A phenylalanine on a surface loop marks this site on a nucleotidyltransferase from Thermoprotei. Leucine, isoleucine and methionine side chains lie nearby, among several acidic residues. The binder is a helical miniprotein of 66 residues. All structures and binding effects here are computed, with no experimental measurements behind them.

Target: MTYSIDDLVEALSKLEKYGIKYVIIGDTVIQLALKSKELSGDIDLFVEEPSPLIEEELYRNIAENENWGYSTTEIGTPRLIARIGDKEIIIEIYENFMDIEIPDQVVAEAKTLKLRGLKVRVLHPEQYLVLKARQGVDLDKLAKYVKMLKRIDKKLLTKTIEYFPDEEQGLIIERLKSIGLEI

Starting binder: RRNRALEYRAMKAVVQLYREDGWFKGGRSSASDARELFNAIRDEFRDATDDEEEIILEAIERFLAR

A model of the two together, with the target as the first chain:
Amino acid sequence: MTYSIDDLVEALSKLEKYGIKYVIIGDTVIQLALKSKELSGDIDLFVEEPSPLIEEELYRNIAENENWGYSTTEIGTPRLIARIGDKEIIIEIYENFMDIEIPDQVVAEAKTLKLRGLKVRVLHPEQYLVLKARQGVDLDKLAKYVKMLKRIDKKLLTKTIEYFPDEEQGLIIERLKSIGLEI
Amino acid sequence: RRNRALEYRAMKAVVQLYREDGWFKGGRSSASDARELFNAIRDEFRDATDDEEEIILEAIERFLAR
Repeated sequence: MTYSIDDLVEALSKLEKYGIKYVIIGDTVIQLALKSKELSGDIDLFVEEPSPLIEEELYRNIAENENWGYSTTEIGTPRLIARIGDKEIIIEIYENFMDIEIPDQVVAEAKTLKLRGLKVRVLHPEQYLVLKARQGVDLDKLAKYVKMLKRIDKKLLTKTIEYFPDEEQGLIIERLKSIGLEI
Repeated sequence: RRNRALEYRAMKAVVQLYREDGWFKGGRSSASDARELFNAIRDEFRDATDDEEEIILEAIERFLAR
């Protein structure tokens, strides 16, 4: 299923009414960077506040108020089934839990895009690649993304890698090389 | 091992206790506080193995230390 930038903006605008502060992560980062006319897949949000762990009832209430579906991700964080027009768009909510999944510096250095007048924070493609290389999943997909991206800012890649513990950096670098990046 | 999901589920149960009863107001942390909280949510984790209980206790302790 595909949806438009207008659909994305409508879903995000509804979330912002409830005071949710977030950064777009996941595949949407790349789709936006490639300026895709159609979007697909889940919208993955890293939430700075309110904490989905502490304020889970807020996310349930959003779903009730908007007549959206509510479920949980595999980890147990909120998974909203947004009804936008005649489409169902999955929104998955994430936060740093126990261990740091996304360093504060990465979140702080995310870029702001203006989508149909809505200002939205989104990871840089370079940040996304580092995070995914750290996770070690979907490397074949990442290799395809690297080929499709016209320009990779190697300084931003290196800077992002350096926010992770020293003992993790070597593996991240090896995986980034395996998907076609020269570091 | 599904440590992330187990940890998150345990923390949801702890947060529920805090909301309902006002448990541990004042930002307390210690191993004994973690056992007390685990004992309060134990019915939700009856099938947990000894290793899983240790994971839950460590997660609670880290949460309290915040």

The binder's first helix makes most of the contacts. Its Y8 lies among the target's L53, I75, G76, T77 and that phenylalanine, F97, and hydrogen-bonds to E95 and the L53 backbone. Each trial is made from the best design so far and compared with it. Swaps always name binder residues.

## Trial 1: Glycine, isoleucine and methionine

Does A5->G/E7->I/R66->M make the predicted association less stable?

Result: No, stability is about the same. In the first helix, G5 only grazes the target's I75, which alanine packed against, while I7 rests on F97 as glutamate did. The binder's last residue loses a faint touch on M98. The starting design stays.

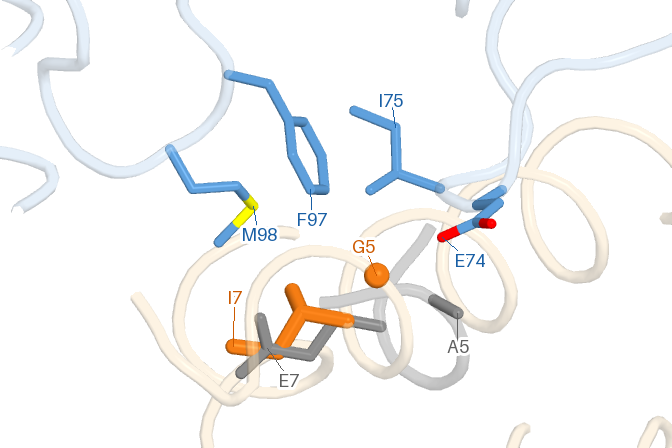
E7->I and A5->G near the target's I75 and F97, with old side chains gray, new ones orange and target residues blue. Only one of the repeated predictions is pictured each time, with dashes for its possible hydrogen bonds; the text goes by what most predictions agree on, which may be fewer bonds.

## Trial 2: Arginines in the first helix

True or false: A5->R/K12->R would boost predicted affinity.

Result: False; it goes down, and the variant has no reliable placement. A5 sat against the target's I75, while K12 formed a salt bridge with E56 and a hydrogen bond to the G76 backbone. Arginine may crowd the first spot or fit the second poorly despite keeping the charge.

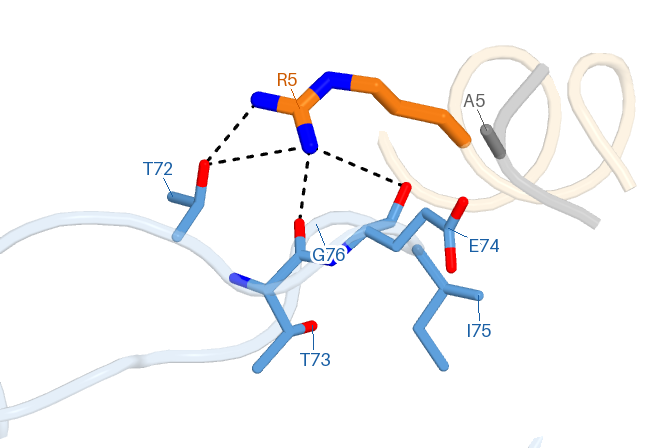
A5->R beside the target's E74, I75 and G76.

## Trial 3: Positions 15 and 62

Good or bad for predicted binding: V15->Q/R62->I?

Result: Bad, and the binding pose becomes uncertain. V15 offered a hydrophobic surface to the target's L53, which polar glutamine may suit less well. In the third helix, R62 lay against M98, hydrogen-bonded to its backbone and paired with D99. Isoleucine's side chain can form neither polar link.

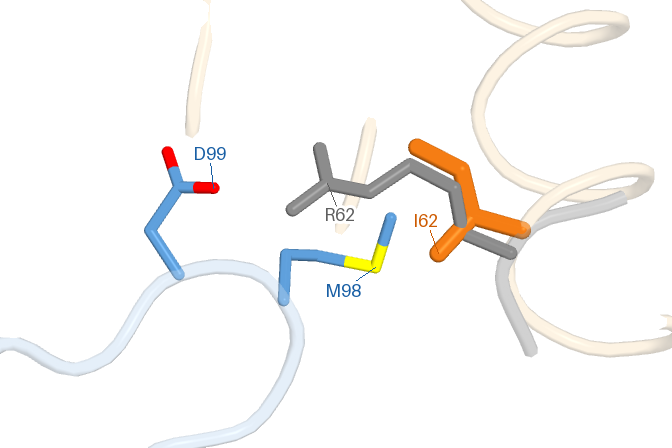
R62->I near the target's M98 and D99.

## Trial 4: Alanine, lysine and tyrosine

Is predicted binding diminished in the M11->A/R19->K/R62->Y variant?

Result: No; it is enhanced. Y62 gives up the salt bridge to the target's D99 but keeps the M98 contacts and adds packing on F97. A11 still reaches L53 and F97, and K19 keeps the hydrogen bond to the I54 backbone without the E55 salt bridge.

The binder's E7 leaves F97, while its A59 and F63 now meet F97 and L53 respectively. Perhaps the smaller residue 11 lets the third helix settle closer, though no swap is tested alone. All three carry forward.

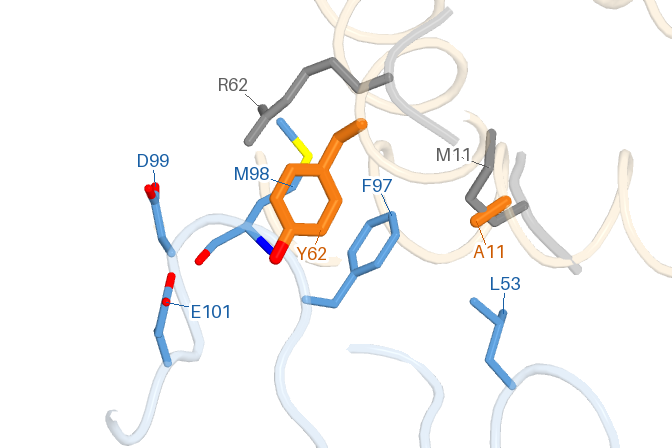
R62->Y and M11->A with the target's L53, F97 and M98.

## Trial 5: Glycine, leucine and methionine

What's the predicted binding outcome of A5->G/E7->L/R66->M?

Result: A large reduction, with no dependable pose. Beforehand, A5 touched the target's I75, E7 lay on M98, and R66 skimmed L53, N96 and F97. Nearly the same swaps were neutral in trial 1, so either the rearranged interface is less tolerant or leucine differs from isoleucine here.

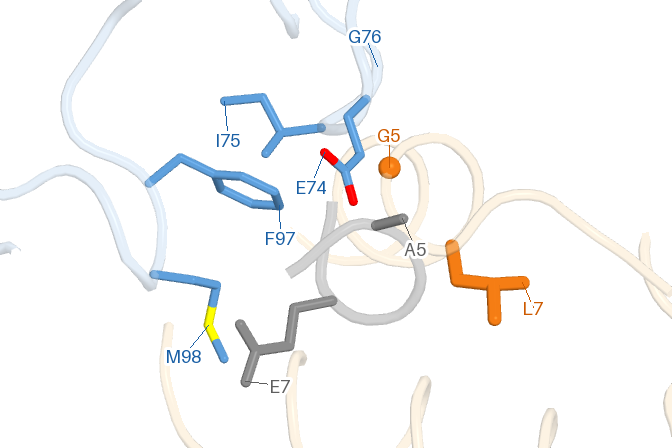
A5->G and E7->L near the target's I75, F97 and M98.

## Trial 6: Swaps in two helices

In what direction, if any, would A5->R/K12->A/K19->R/Y62->P move predicted binding?

Result: Sharply downward, leaving the placement unresolved. Alanine cannot reproduce K12's links to the target's E56 and G76. Proline removes the ring that covered F97 and M98 and may distort the third helix. Either could matter, as could the arginines introduced by I75 and I54.

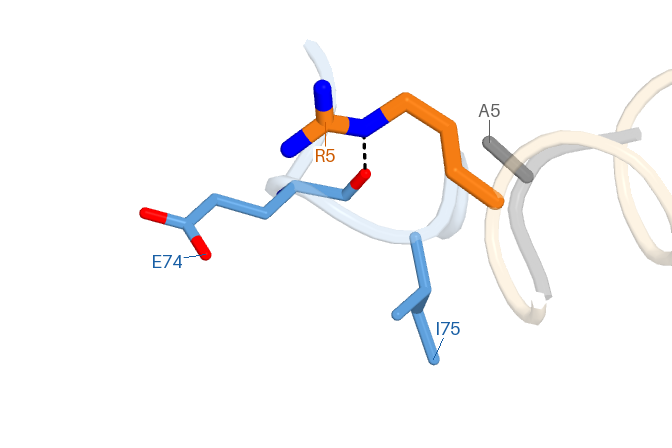
A5->R next to the target's E74 and I75.

## Trial 7: Along the first helix

Does R4->P/E7->Q/R9->Q/Q16->R make the predicted association less stable?

Result: No, it becomes more stable. Where E7 only packed on the target's M98, Q7 also meets F97 and hydrogen-bonds to D99. A neutral amide plausibly suits that acidic neighbor better than a carboxylate does.

P4, near the helix start where proline is easily accommodated, makes less contact than arginine did with I75 and I100. Q9 brushes E74 and I75, and R16 has no steady partner. Elsewhere, the binder's Y8 gains packing on E95 and its F63 on F97, while Y62 loses its hydrogen bond. The four swaps are kept together.

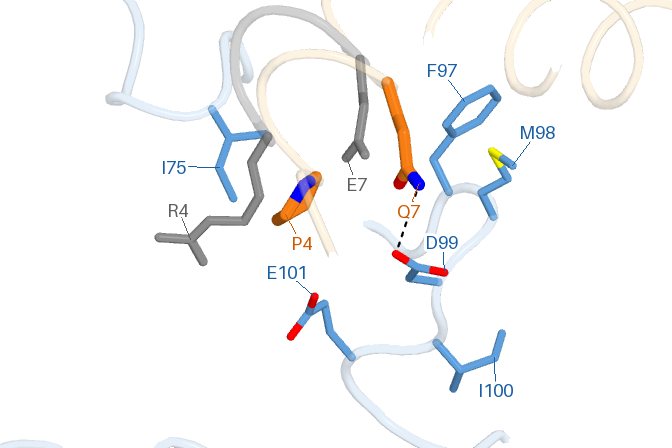
E7->Q and R4->P near the target's I75, F97, M98, D99 and I100.

## Trial 8: Both interface tyrosines

True or false: Y8->A/K19->L/Y62->F would raise predicted affinity.

Result: False; it falls steeply, and no trustworthy pose emerges. Alanine strips away the ring nestled between the target's L53, I75 and F97, along with the hydroxyl. That seems the likeliest cause, although leucine also cannot make K19's bond to I54. F62 is a milder change that retains an aromatic ring.

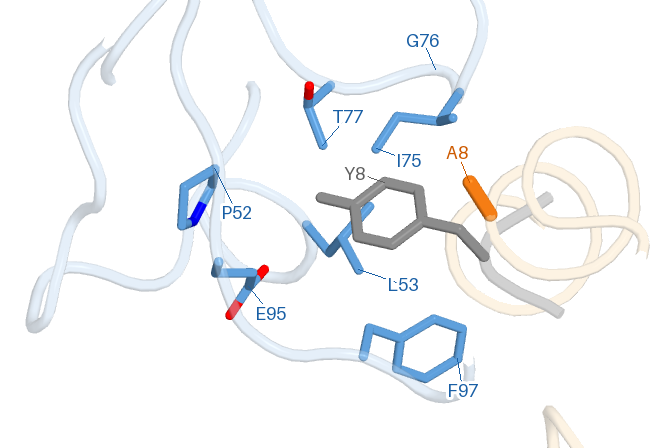
Y8->A amid the target's L53, I75, E95 and F97.

## Trial 9: Positions 2, 19 and 59

Good or bad for predicted binding: R2->F/K19->R/A59->L?

Result: Very bad, with the pose in doubt. Phenylalanine cannot keep the salt bridge from R2, in the binder's opening loop, to the target's D99. Leucine may be too bulky where A59 just reached F97 and M98. Arginine at 19 bonded to I54 in the starting design, so it is a less obvious suspect.

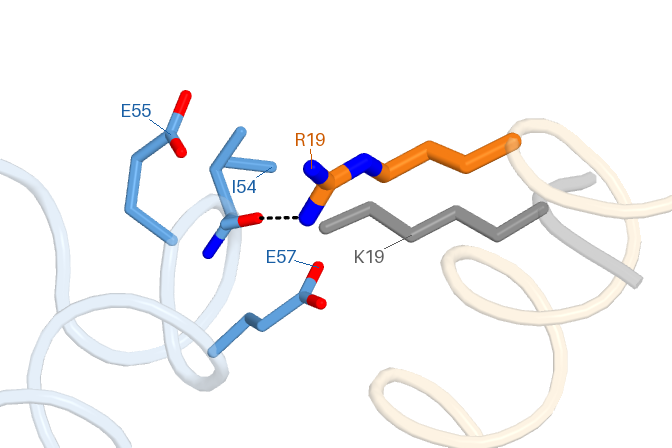
K19->R near the target's I54, E55 and E57.

## Trial 10: The second and third helices

Is predicted binding diminished in the S32->E/D50->P/E58->D/A59->G variant?

Result: Yes, diminished. The shorter D58 barely reaches the target's M98, on which glutamate packed, and G59 keeps only alanine's faint contacts. Positions 32 and 50 have no steady target partners before or after. Glycine and proline might also unsettle the third helix.

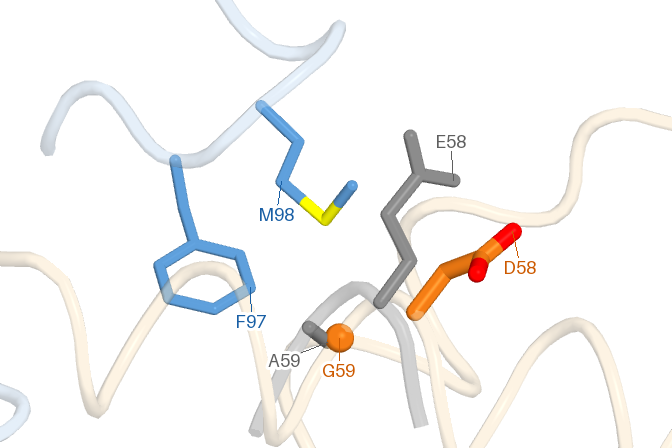
A59->G and E58->D beside the target's F97 and M98.

## Trial 11: Positions 18 and 23

What's the predicted binding outcome of Y18->F/W23->L?

Result: An improvement, and both swaps are kept. Neither position, in the first helix and the following loop, touches the target steadily before or after. The contacts don't explain the gain, though better packing within the binder is possible.

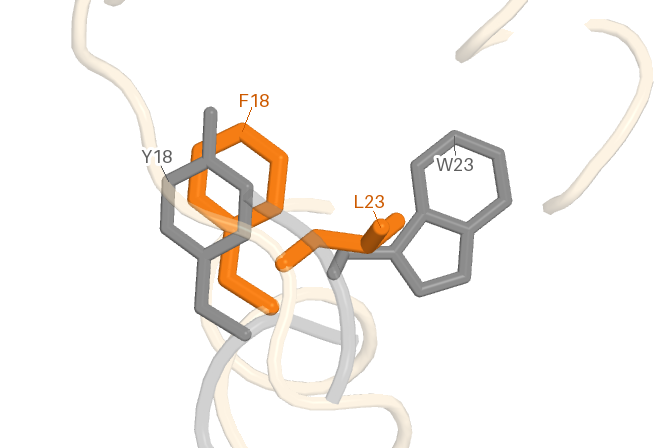
Y18->F and W23->L, with no target residue close enough to draw.

## Trial 12: Glutamine, asparagine and arginine

Which way, if at all, would K12->Q/E58->N/F63->R move predicted binding?

Result: Far downward. Q12 preserves contact with the target's L53 and the G76 backbone but loses the E56 salt bridge. R63 only skims L53 and I54, where phenylalanine packed against both and F97. N58 loses a marginal touch on M98. Lost charge pairing and lost hydrophobic cover probably both contribute.

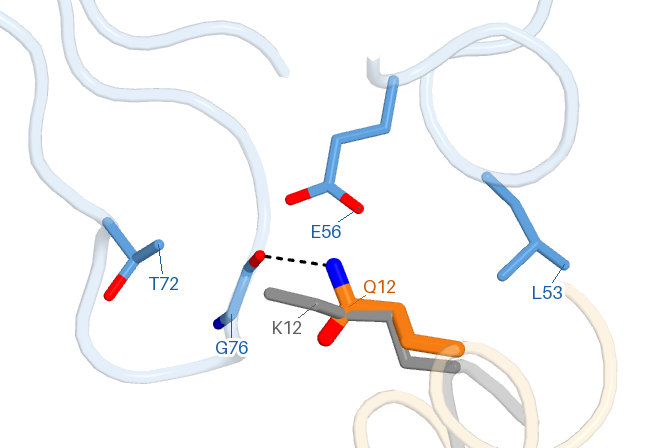
K12->Q with the target's L53, E56 and G76.

## Trial 13: Aromatic positions

Does Q7->F/Y8->A/Y62->V/F63->V make the predicted association less stable?

Result: Yes, much less stable, and the binder cannot be placed with confidence. The rings of Y8, Y62 and F63 all lay against the target's F97, and smaller side chains probably leave gaps. F7 adds a ring but cannot supply glutamine's side-chain hydrogen bonding to D99.

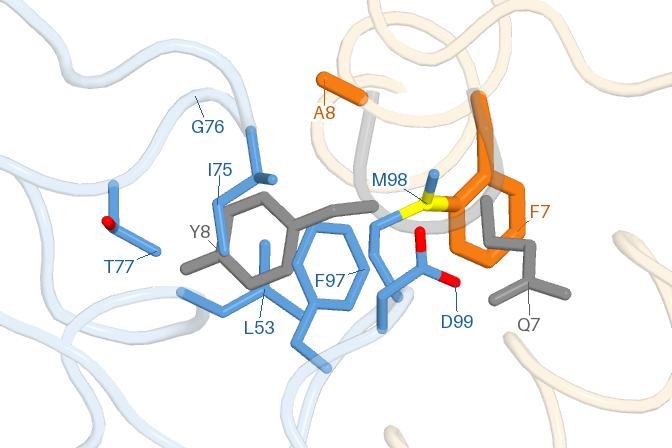
Y8->A and Q7->F near the target's L53, F97, M98 and D99.

## Trial 14: Positions 11, 12 and 19

True or false: A11->L/K12->S/K19->E would boost predicted affinity.

Result: False; it drops a long way. S12 loses the links to the target's E56 and G76 and hardly touches L53. E19 loses the I54 hydrogen bond and brings negative charge to an acidic region. L11 adds M98 to its L53 and F97 contacts, and the binder's A59 and Y62 gain contacts too. But Q7 loses its F97 packing and a bond to D99, and P4 leaves I100, suggesting that the helix shifts.

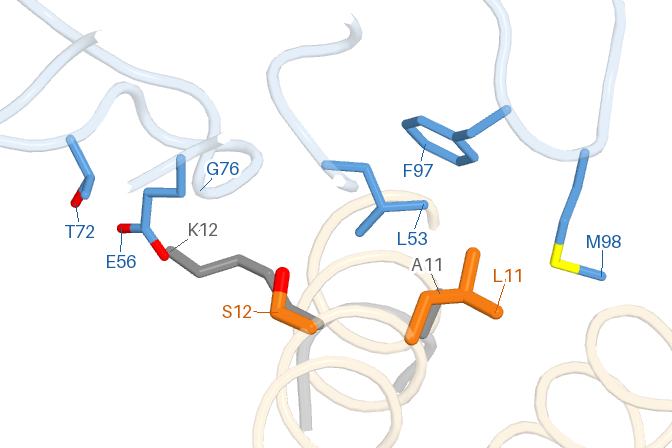
A11->L and K12->S near the target's L53, E56, G76 and F97.

## Trial 15: One face of the first helix

Good or bad for predicted binding: A5->M/Y8->I/A11->Q?

Result: Very bad, with no convincing pose. Isoleucine is hydrophobic but lacks Y8's flat ring and a hydroxyl for the target's E95. Methionine and glutamine also add bulk where alanines sat against I75, L53 and F97.

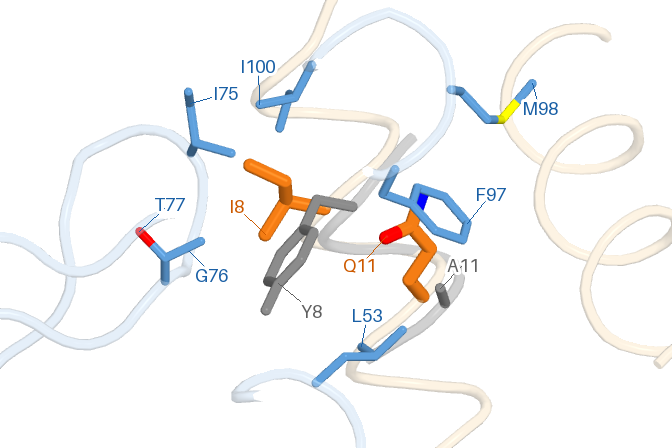
Y8->I and A11->Q, laid onto the earlier design's pose, near the target's L53, I75 and F97.

## Trial 16: Charged side chains

Is predicted binding diminished in the P4->D/A5->K/Y8->R/K19->R variant?

Result: Yes, greatly, and the placement is unreliable. Charges replace P4 by the target's I100, A5 by I75 and Y8 at the center of the site. Burying them against such oily surfaces is probably costly. The part played by K19->R, near I54, cannot be separated out.

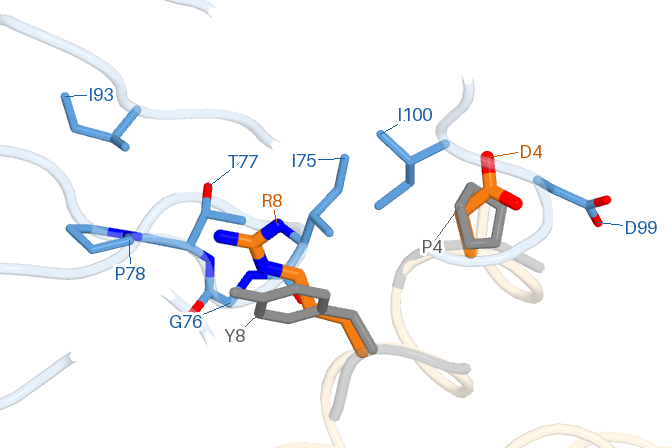
Y8->R and P4->D, laid onto the earlier design's pose, near the target's I75, T77, D99 and I100.

## What this target wants

The best design overall comes from trial 11 and includes the swaps from trials 4 and 7. It is predicted to bind far better than the start, with a confidently modelled interface.

Final binder: RRNPALQYQAAKAVVRLFKEDGLFKGGRSSASDARELFNAIRDEFRDATDDEEEIILEAIEYFLAR

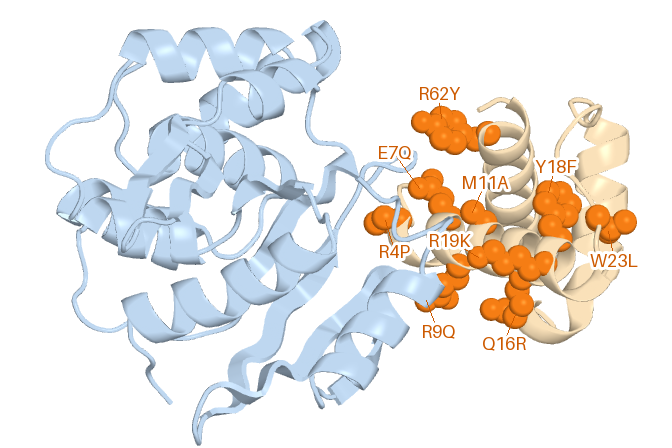
The final complex, with the target pale blue, the binder pale orange and side chains that differ from the start as orange spheres.

The predictions favor aromatic cover for the target's hydrophobic patch: binder Y8 between L53, I75 and F97, Y62 on F97 and M98, and F63 on L53, I54 and F97. Compact side chains fill in around them, with P4 on I100, A5 on I75, A11 on L53 and F97, and V15 on L53 and I54. At the rim, the favored binder residues are hydrogen-bond donors: Q7 for D99, K12 for E56 and the G76 backbone, and K19 for the I54 backbone.

Every variant replacing Y8 or K12, or enlarging A5, is predicted to bind less well. Since swaps always come in groups, these are patterns rather than isolated effects. They argue against removing the aromatic rings, crowding the small positions, putting charge on the hydrophobic patch, or giving up the lysine that pairs with E56.